The target is a TlpA family protein disulfide reductase from Myxococcia.

Target sequence: MRSTVRSRGSRGALAGLALLVFSLSAQADVTPGSSLPAAAFHTLRGGTITTAELRGKPAVIAFWATWCSTCKAELEHLRQLHARHRADRLRILAVSVDEEREALDAYLAEHPLPFTVCHDPERTAANRFAGDEDLPLTIVADPDGLVRYVGREFNDSTRPALDAAVQALLAPPPAPPAP

Starting minibinder: QQPPDYDDNKGLPTDEDIERQGPADLRRALREFERRLARHPDPNSPEAQAYRDVIARVRRRLAQQ

In silico complex, binder last:
Amino acid sequence: MRSTVRSRGSRGALAGLALLVFSLSAQADVTPGSSLPAAAFHTLRGGTITTAELRGKPAVIAFWATWCSTCKAELEHLRQLHARHRADRLRILAVSVDEEREALDAYLAEHPLPFTVCHDPERTAANRFAGDEDLPLTIVADPDGLVRYVGREFNDSTRPALDAAVQALLAPPPAPPAP
Amino acid sequence: QQPPDYDDNKGLPTDEDIERQGPADLRRALREFERRLARHPDPNSPEAQAYRDVIARVRRRLAQQ
Repeated sequence: MRSTVRSRGSRGALAGLALLVFSLSAQADVTPGSSLPAAAFHTLRGGTITTAELRGKPAVIAFWATWCSTCKAELEHLRQLHARHRADRLRILAVSVDEEREALDAYLAEHPLPFTVCHDPERTAANRFAGDEDLPLTIVADPDGLVRYVGREFNDSTRPALDAAVQALLAPPPAPPAP
Repeated sequence: QQPPDYDDNKGLPTDEDIERQGPADLRRALREFERRLARHPDPNSPEAQAYRDVIARVRRRLAQQ
């Protein structure tokens, strides 16, 4: 009867250890041809969008911060793409990695964006896409979640490649053969 | 007529932007503008000087942390 009392503590410790295994994956930087990594983006309104939920539509994921001048130039271009292609159901997520929510809110009060803005202050989502903290980082994915474009710069020489990747995904399907 | 181009020089942080940044973001901004300055083809250009001015302001803000 004394042996049954001593076995209680061992069972609890083993159960606790099993729950800690599932939080960390080493991630390679995303490249064209890879699948979007599993990630969750926290919207400013308190919701969450996952990379799985982006399936079914072409998607642009733009990681940015209010201190990143190149990122802000790219966001202005994405505003123009959003206006031109909204009827084609292009999803754009602007994921801020600003440490301070106040900095993000102050910027958006002066520069509202017409697409979804997310806040990733701990880089939990951003770290799934790249091992460095360099910005900009812009991902274009097709409706199956396959990466078609990765942008690390935004200027006149890189803009056409971003546009081409988006336009290729918004092209209408070919017409069926004539009967 | 071309679509409106980006104002390549208007993305620079204001003093108010720098004031709102936390210390980790100030260090990231410093690294970014130092990288842009190091890559700039003309160190005497108004662009390169604007990067140096931002770097100096960010460094002063970091020293106040």

All the structures and binding outcomes here come from computation, and none has been measured.

True or false: with R28K, the binder no longer binds as well as the starting design? True, it is predicted to bind less well. R28, in the binder's second helix, rests against the target's W67 and forms a salt bridge with E133. Lysine keeps the charge but lacks arginine's flat, hydrogen-bonding tip, which may matter here. The variant has no reliable pose to confirm this, so R28 stays.

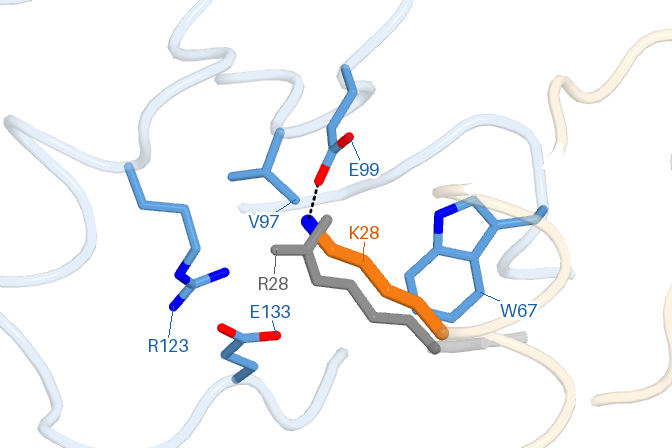
R28K beside W67, R123 and E133, with the old side chain gray, the new one orange and target residues blue. The close-ups each come from a single predicted structure, whose polar contacts are dashed; some don't hold up in repeat predictions, and the text doesn't count them.

How would binding shift if the binder took on D25Q? It would likely weaken a great deal. D25, in the same helix, fits against the target's W67, D98 and E99, and hydrogen-bonds to the backbone of E99. Glutamine removes a negative charge near two acids, but its extra length may spoil that fit. The variant cannot be placed with confidence, and the mutation is dropped.

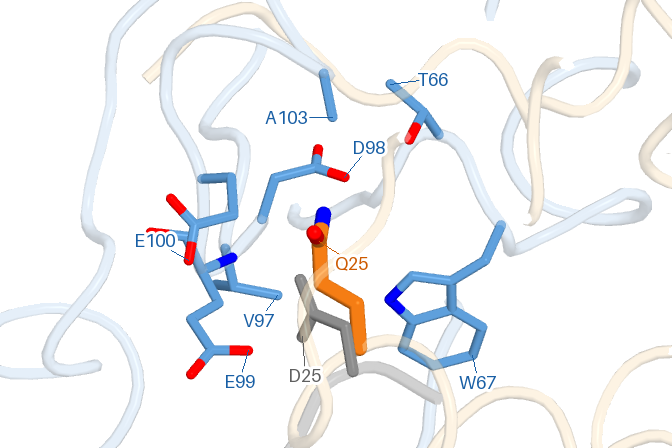
D25Q laid onto the earlier design's pose, near the target's W67, D98 and E99.

Suppose we could order the D25N variant: would it bind better or worse than the working design, still our starting sequence? Worse, by prediction, and again the pose is uncertain. Asparagine is about the size of aspartate, so length cannot be the whole story. Both results suggest that the carboxylate's hydrogen bond to the target backbone is worth more than relief from nearby like charges. D25 stays.

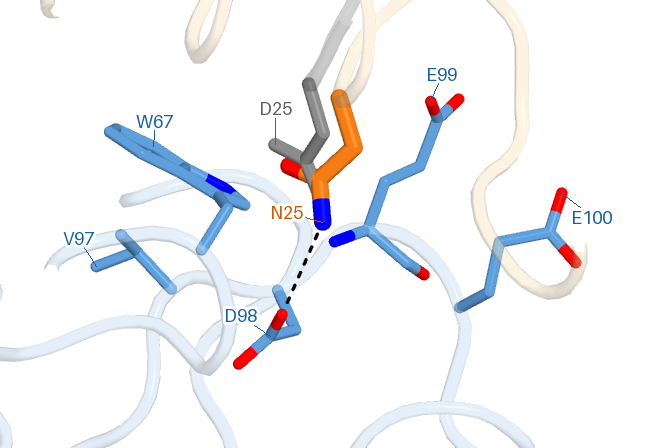
D25N near the target's W67, D98 and E99.

If we make G11Y, do we lose affinity? No, the predicted affinity rises sharply. G11, in a binder loop, offers only a backbone hydrogen bond to the target's K72. Tyrosine keeps that bond and settles against S69, K72 and A73, probably covering helix surface that glycine leaves bare. Elsewhere, the binder's D8 now meets S69, and D25 gains a hydrogen bond to W67. This variant becomes the working design.

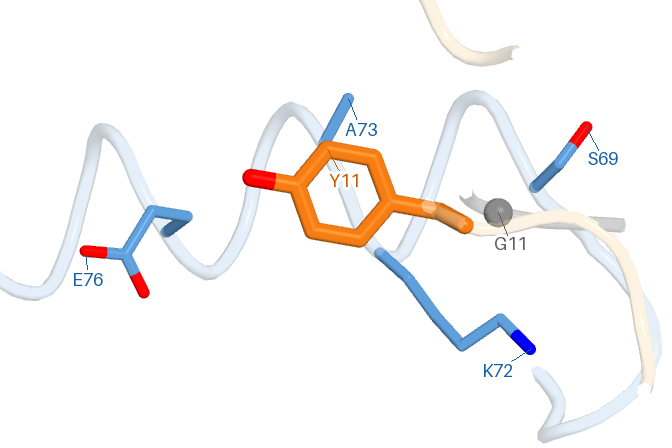
G11Y with the target's S69, K72, A73 and E76.

True or false: adding Q21W leaves the binder weaker than the working design? False, it is expected to bind better. Q21, in the loop before the binder's second helix, hydrogen-bonds to the target's T66 and leans on W67. Tryptophan does both and also packs against T66. Its broad ring plausibly buries more surface without giving up the polar contact. Q21W is carried forward.

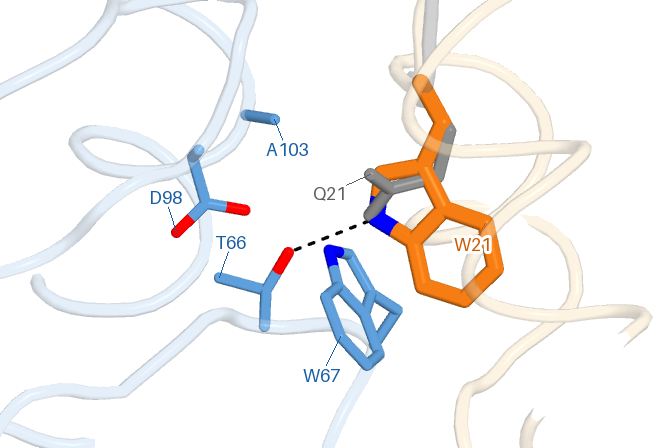
Q21W beside the target's T66 and W67.

What would P23N do to binding? It would probably not shift it. P23, at the start of the binder's second helix, only grazes the target's E99. Asparagine has the backbone NH that proline lacks, and its backbone hydrogen-bonds to E99. The new bond brings no clear benefit, so the working design keeps proline.

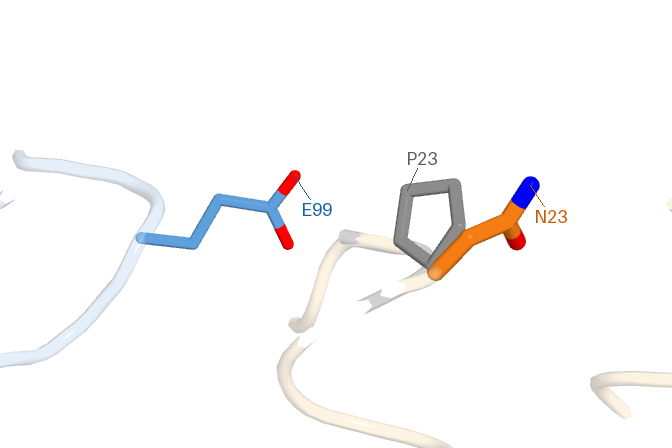
P23N next to the target's E99.

Would an E32V variant bind better or worse than the working design? Neither, the prediction is about the same. Glutamate and valine both touch the target's W67 from the binder's second helix, which suggests that the charge is dispensable. Farther off, the binder's Y6 loses contact with F154 and N155. The mutation is not kept.

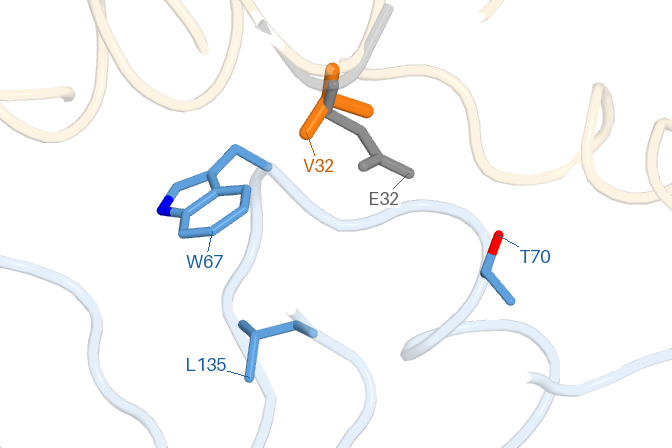
E32V with the target's W67, T70 and L135.

Does R39K cost us affinity? No, the computed affinity holds. In the working design, R39 sits farther along the second helix and scarcely reaches the target's E153, while lysine finds no lasting partner. The binder also loses contacts from Y6 to N155, D8 to S69 and R36 to T70, with little apparent effect. Position 39 seems peripheral, and it remains arginine.

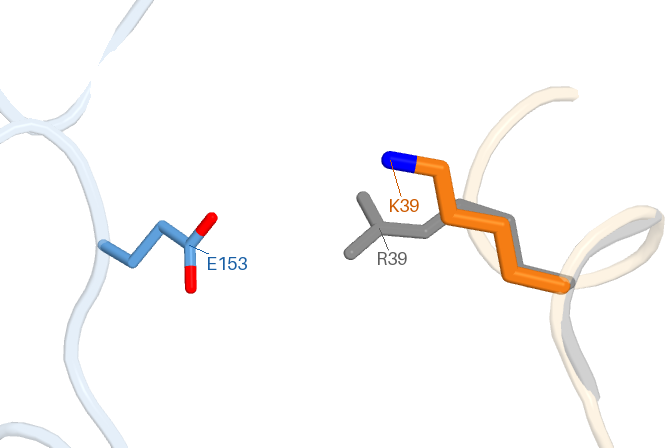
R39K near the target's E153.

True or false: with P3E, the binder falls behind the working design? False, it is predicted to bind about as well. Neither proline nor glutamate makes steady contact with the target from the binder's N-terminal loop, so the added charge has no obvious partner. The working design is unchanged.

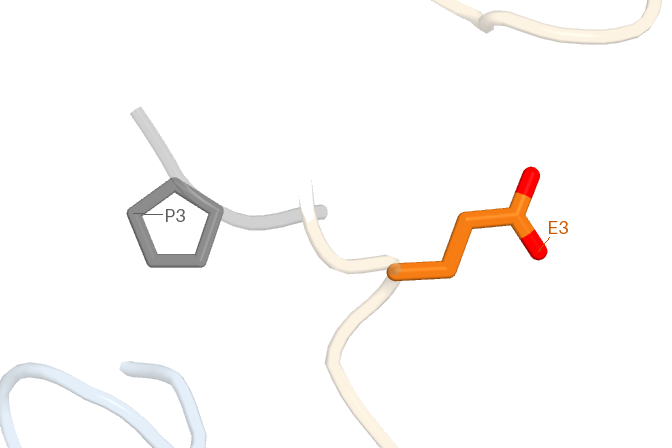
P3E, with the old binder laid onto the new pose and no target residue close enough to draw.

How would binding respond to E32F? It would probably strengthen. Where glutamate touches only the target's W67, phenylalanine reaches W67, C68 and T70. Since valine brings no gain, a nonpolar side chain alone seems insufficient, and the ring's size and shape are the likelier cause.

Other contacts shift as well. The binder's D8 meets T70, F33 meets S69, and R36 trades its hydrogen bond to T70 for a salt bridge with E153. The binder's Y6 lets go of F154 and N155. E32F joins the working design.

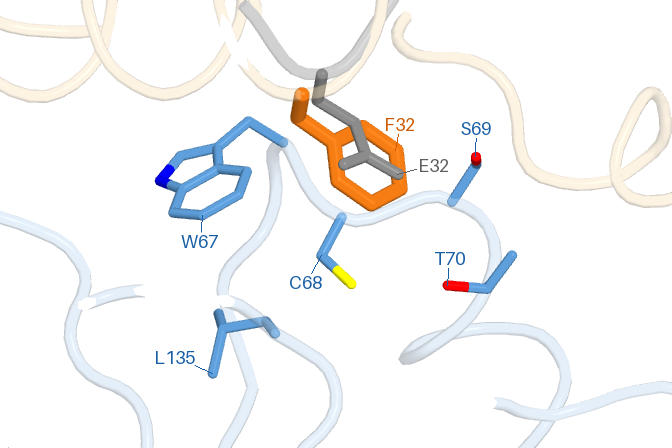
E32F among the target's W67, C68, S69, T70 and L135.

If we ordered the P23K variant, should we expect better or worse binding? Neither, the predicted binding is much the same. A positive charge near the target's acidic E99 sounds useful, but lysine, like proline, only brushes it and forms no salt bridge. P23 stays.

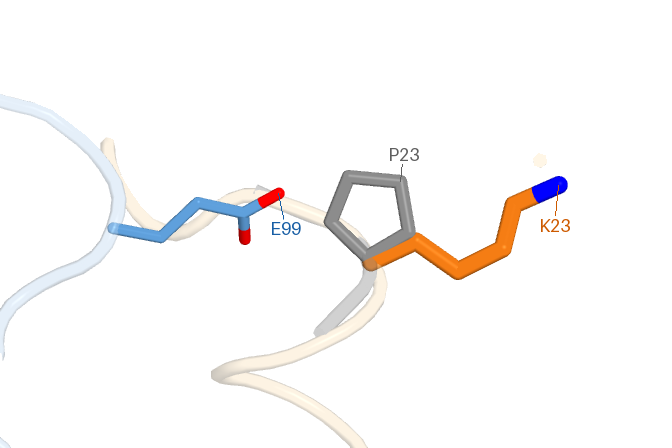
P23K next to the target's E99.

If we make Y11G, do we give up affinity? Yes, the predicted affinity falls steeply. By now the binder's Y11 lies across the target's S69, K72, A73 and E76, and glycine retains only the backbone bond to K72. The binder's D8 also loses its hold on S69 and T70, and new contacts from Y6 to F154 and R159 do not compensate. The reversal suggests that tyrosine both covers the target helix and steadies its own loop. Y11 stays.

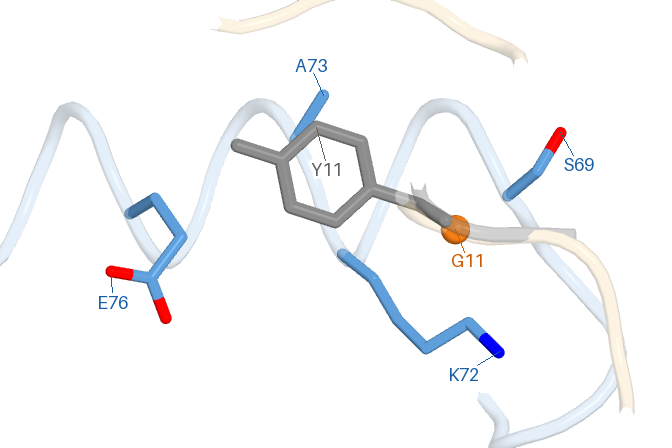
Y11G with the target's S69, K72, A73 and E76.

True or false: with Y11K, the binder no longer matches the working design? True, it is modelled as binding less well. Lysine touches the same target residues and keeps the backbone bond to K72, so the contacts alone do not explain the drop. A flexible chain may cover this surface less snugly than a ring, and its charge may sit poorly beside K72. The mutation is set aside.

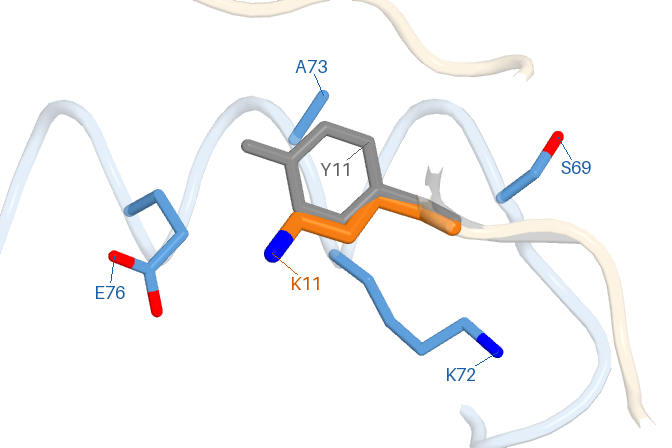
Y11K with the target's S69, K72, A73 and E76.

Which way would P13Q move binding? It would likely weaken it. The binder's loop residue P13 just skims the target's K72, and glutamine lightly touches T66, W67 and K72. Such faint contacts do not account for the result, though proline's rigidity may help shape the loop that carries Y11. P13 is retained.

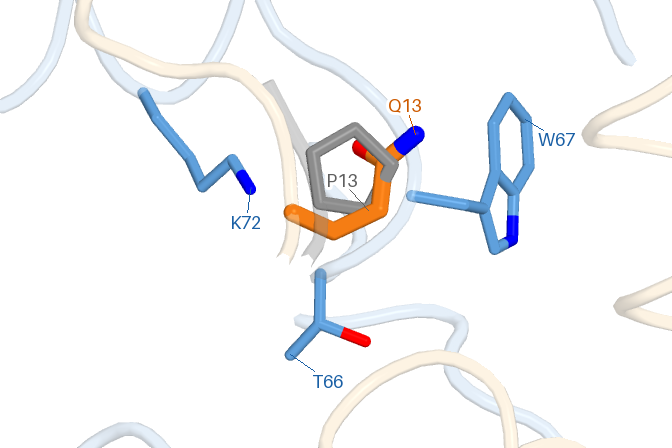
P13Q near the target's T66, W67 and K72.

Is a D17N variant likely to bind better or worse than the working design? Neither, it is predicted to be about the same. From the binder's first helix, both aspartate and asparagine make only glancing contact with the target's K72 and Y107. Elsewhere, the binder's R31 gains a salt bridge to E133, without a clear benefit. D17 stays.

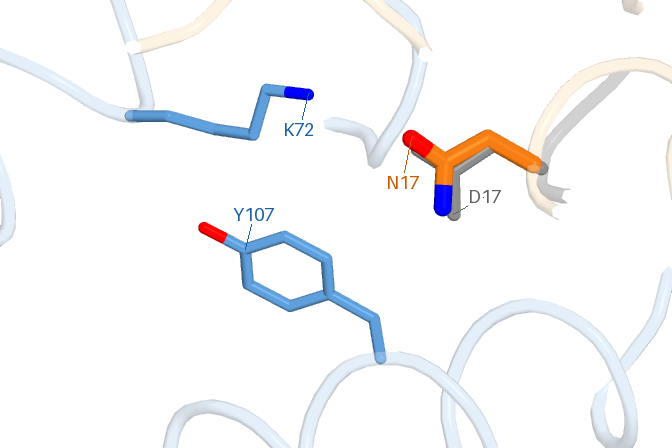
D17N near the target's K72 and Y107.

The best design overall combines G11Y, Q21W and E32F. It has a confidently modelled interface and is predicted to bind far better than the starting design.

Final sequence: QQPPDYDDNKYLPTDEDIERWGPADLRRALRFFERRLARHPDPNSPEAQAYRDVIARVRRRLAQQ

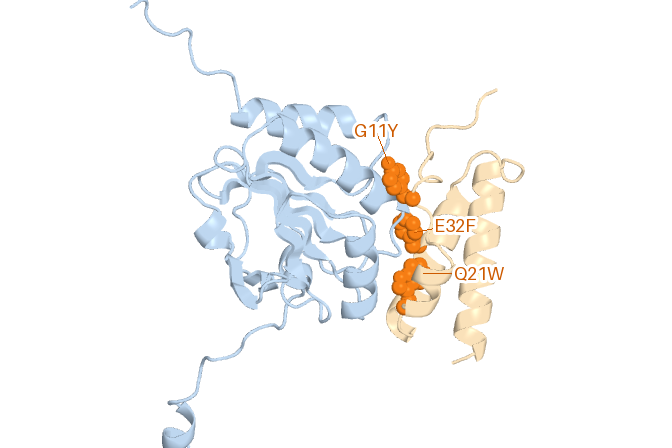
The final complex, with the target pale blue, the binder pale orange and side chains that differ from the start as orange spheres.

For this target, the predictions favor aromatic side chains over the stretch from T66 to E76. That means tyrosine at binder position 11 against S69, K72, A73 and E76, tryptophan at 21 against T66 and W67, and phenylalanine at 32 against W67, C68 and T70. The target's W67 is the hub, also touched by the binder's D25, R28 and A29.

Around this core, the predictions favor aspartate at binder position 25 for its bond to the E99 backbone, arginine at 28 between W67 and E133, and proline at 13. The binder's R31 and R35 pair with D134, and R36 with E153, though no variant tests those positions directly.

The changes to avoid are glycine or lysine at 11, glutamine at 13, either amide at 25 and lysine at 28. Even a conservative swap is predicted to weaken binding at the center of the interface, while the mutations tried at the outlying positions 3, 17, 23 and 39 make little difference.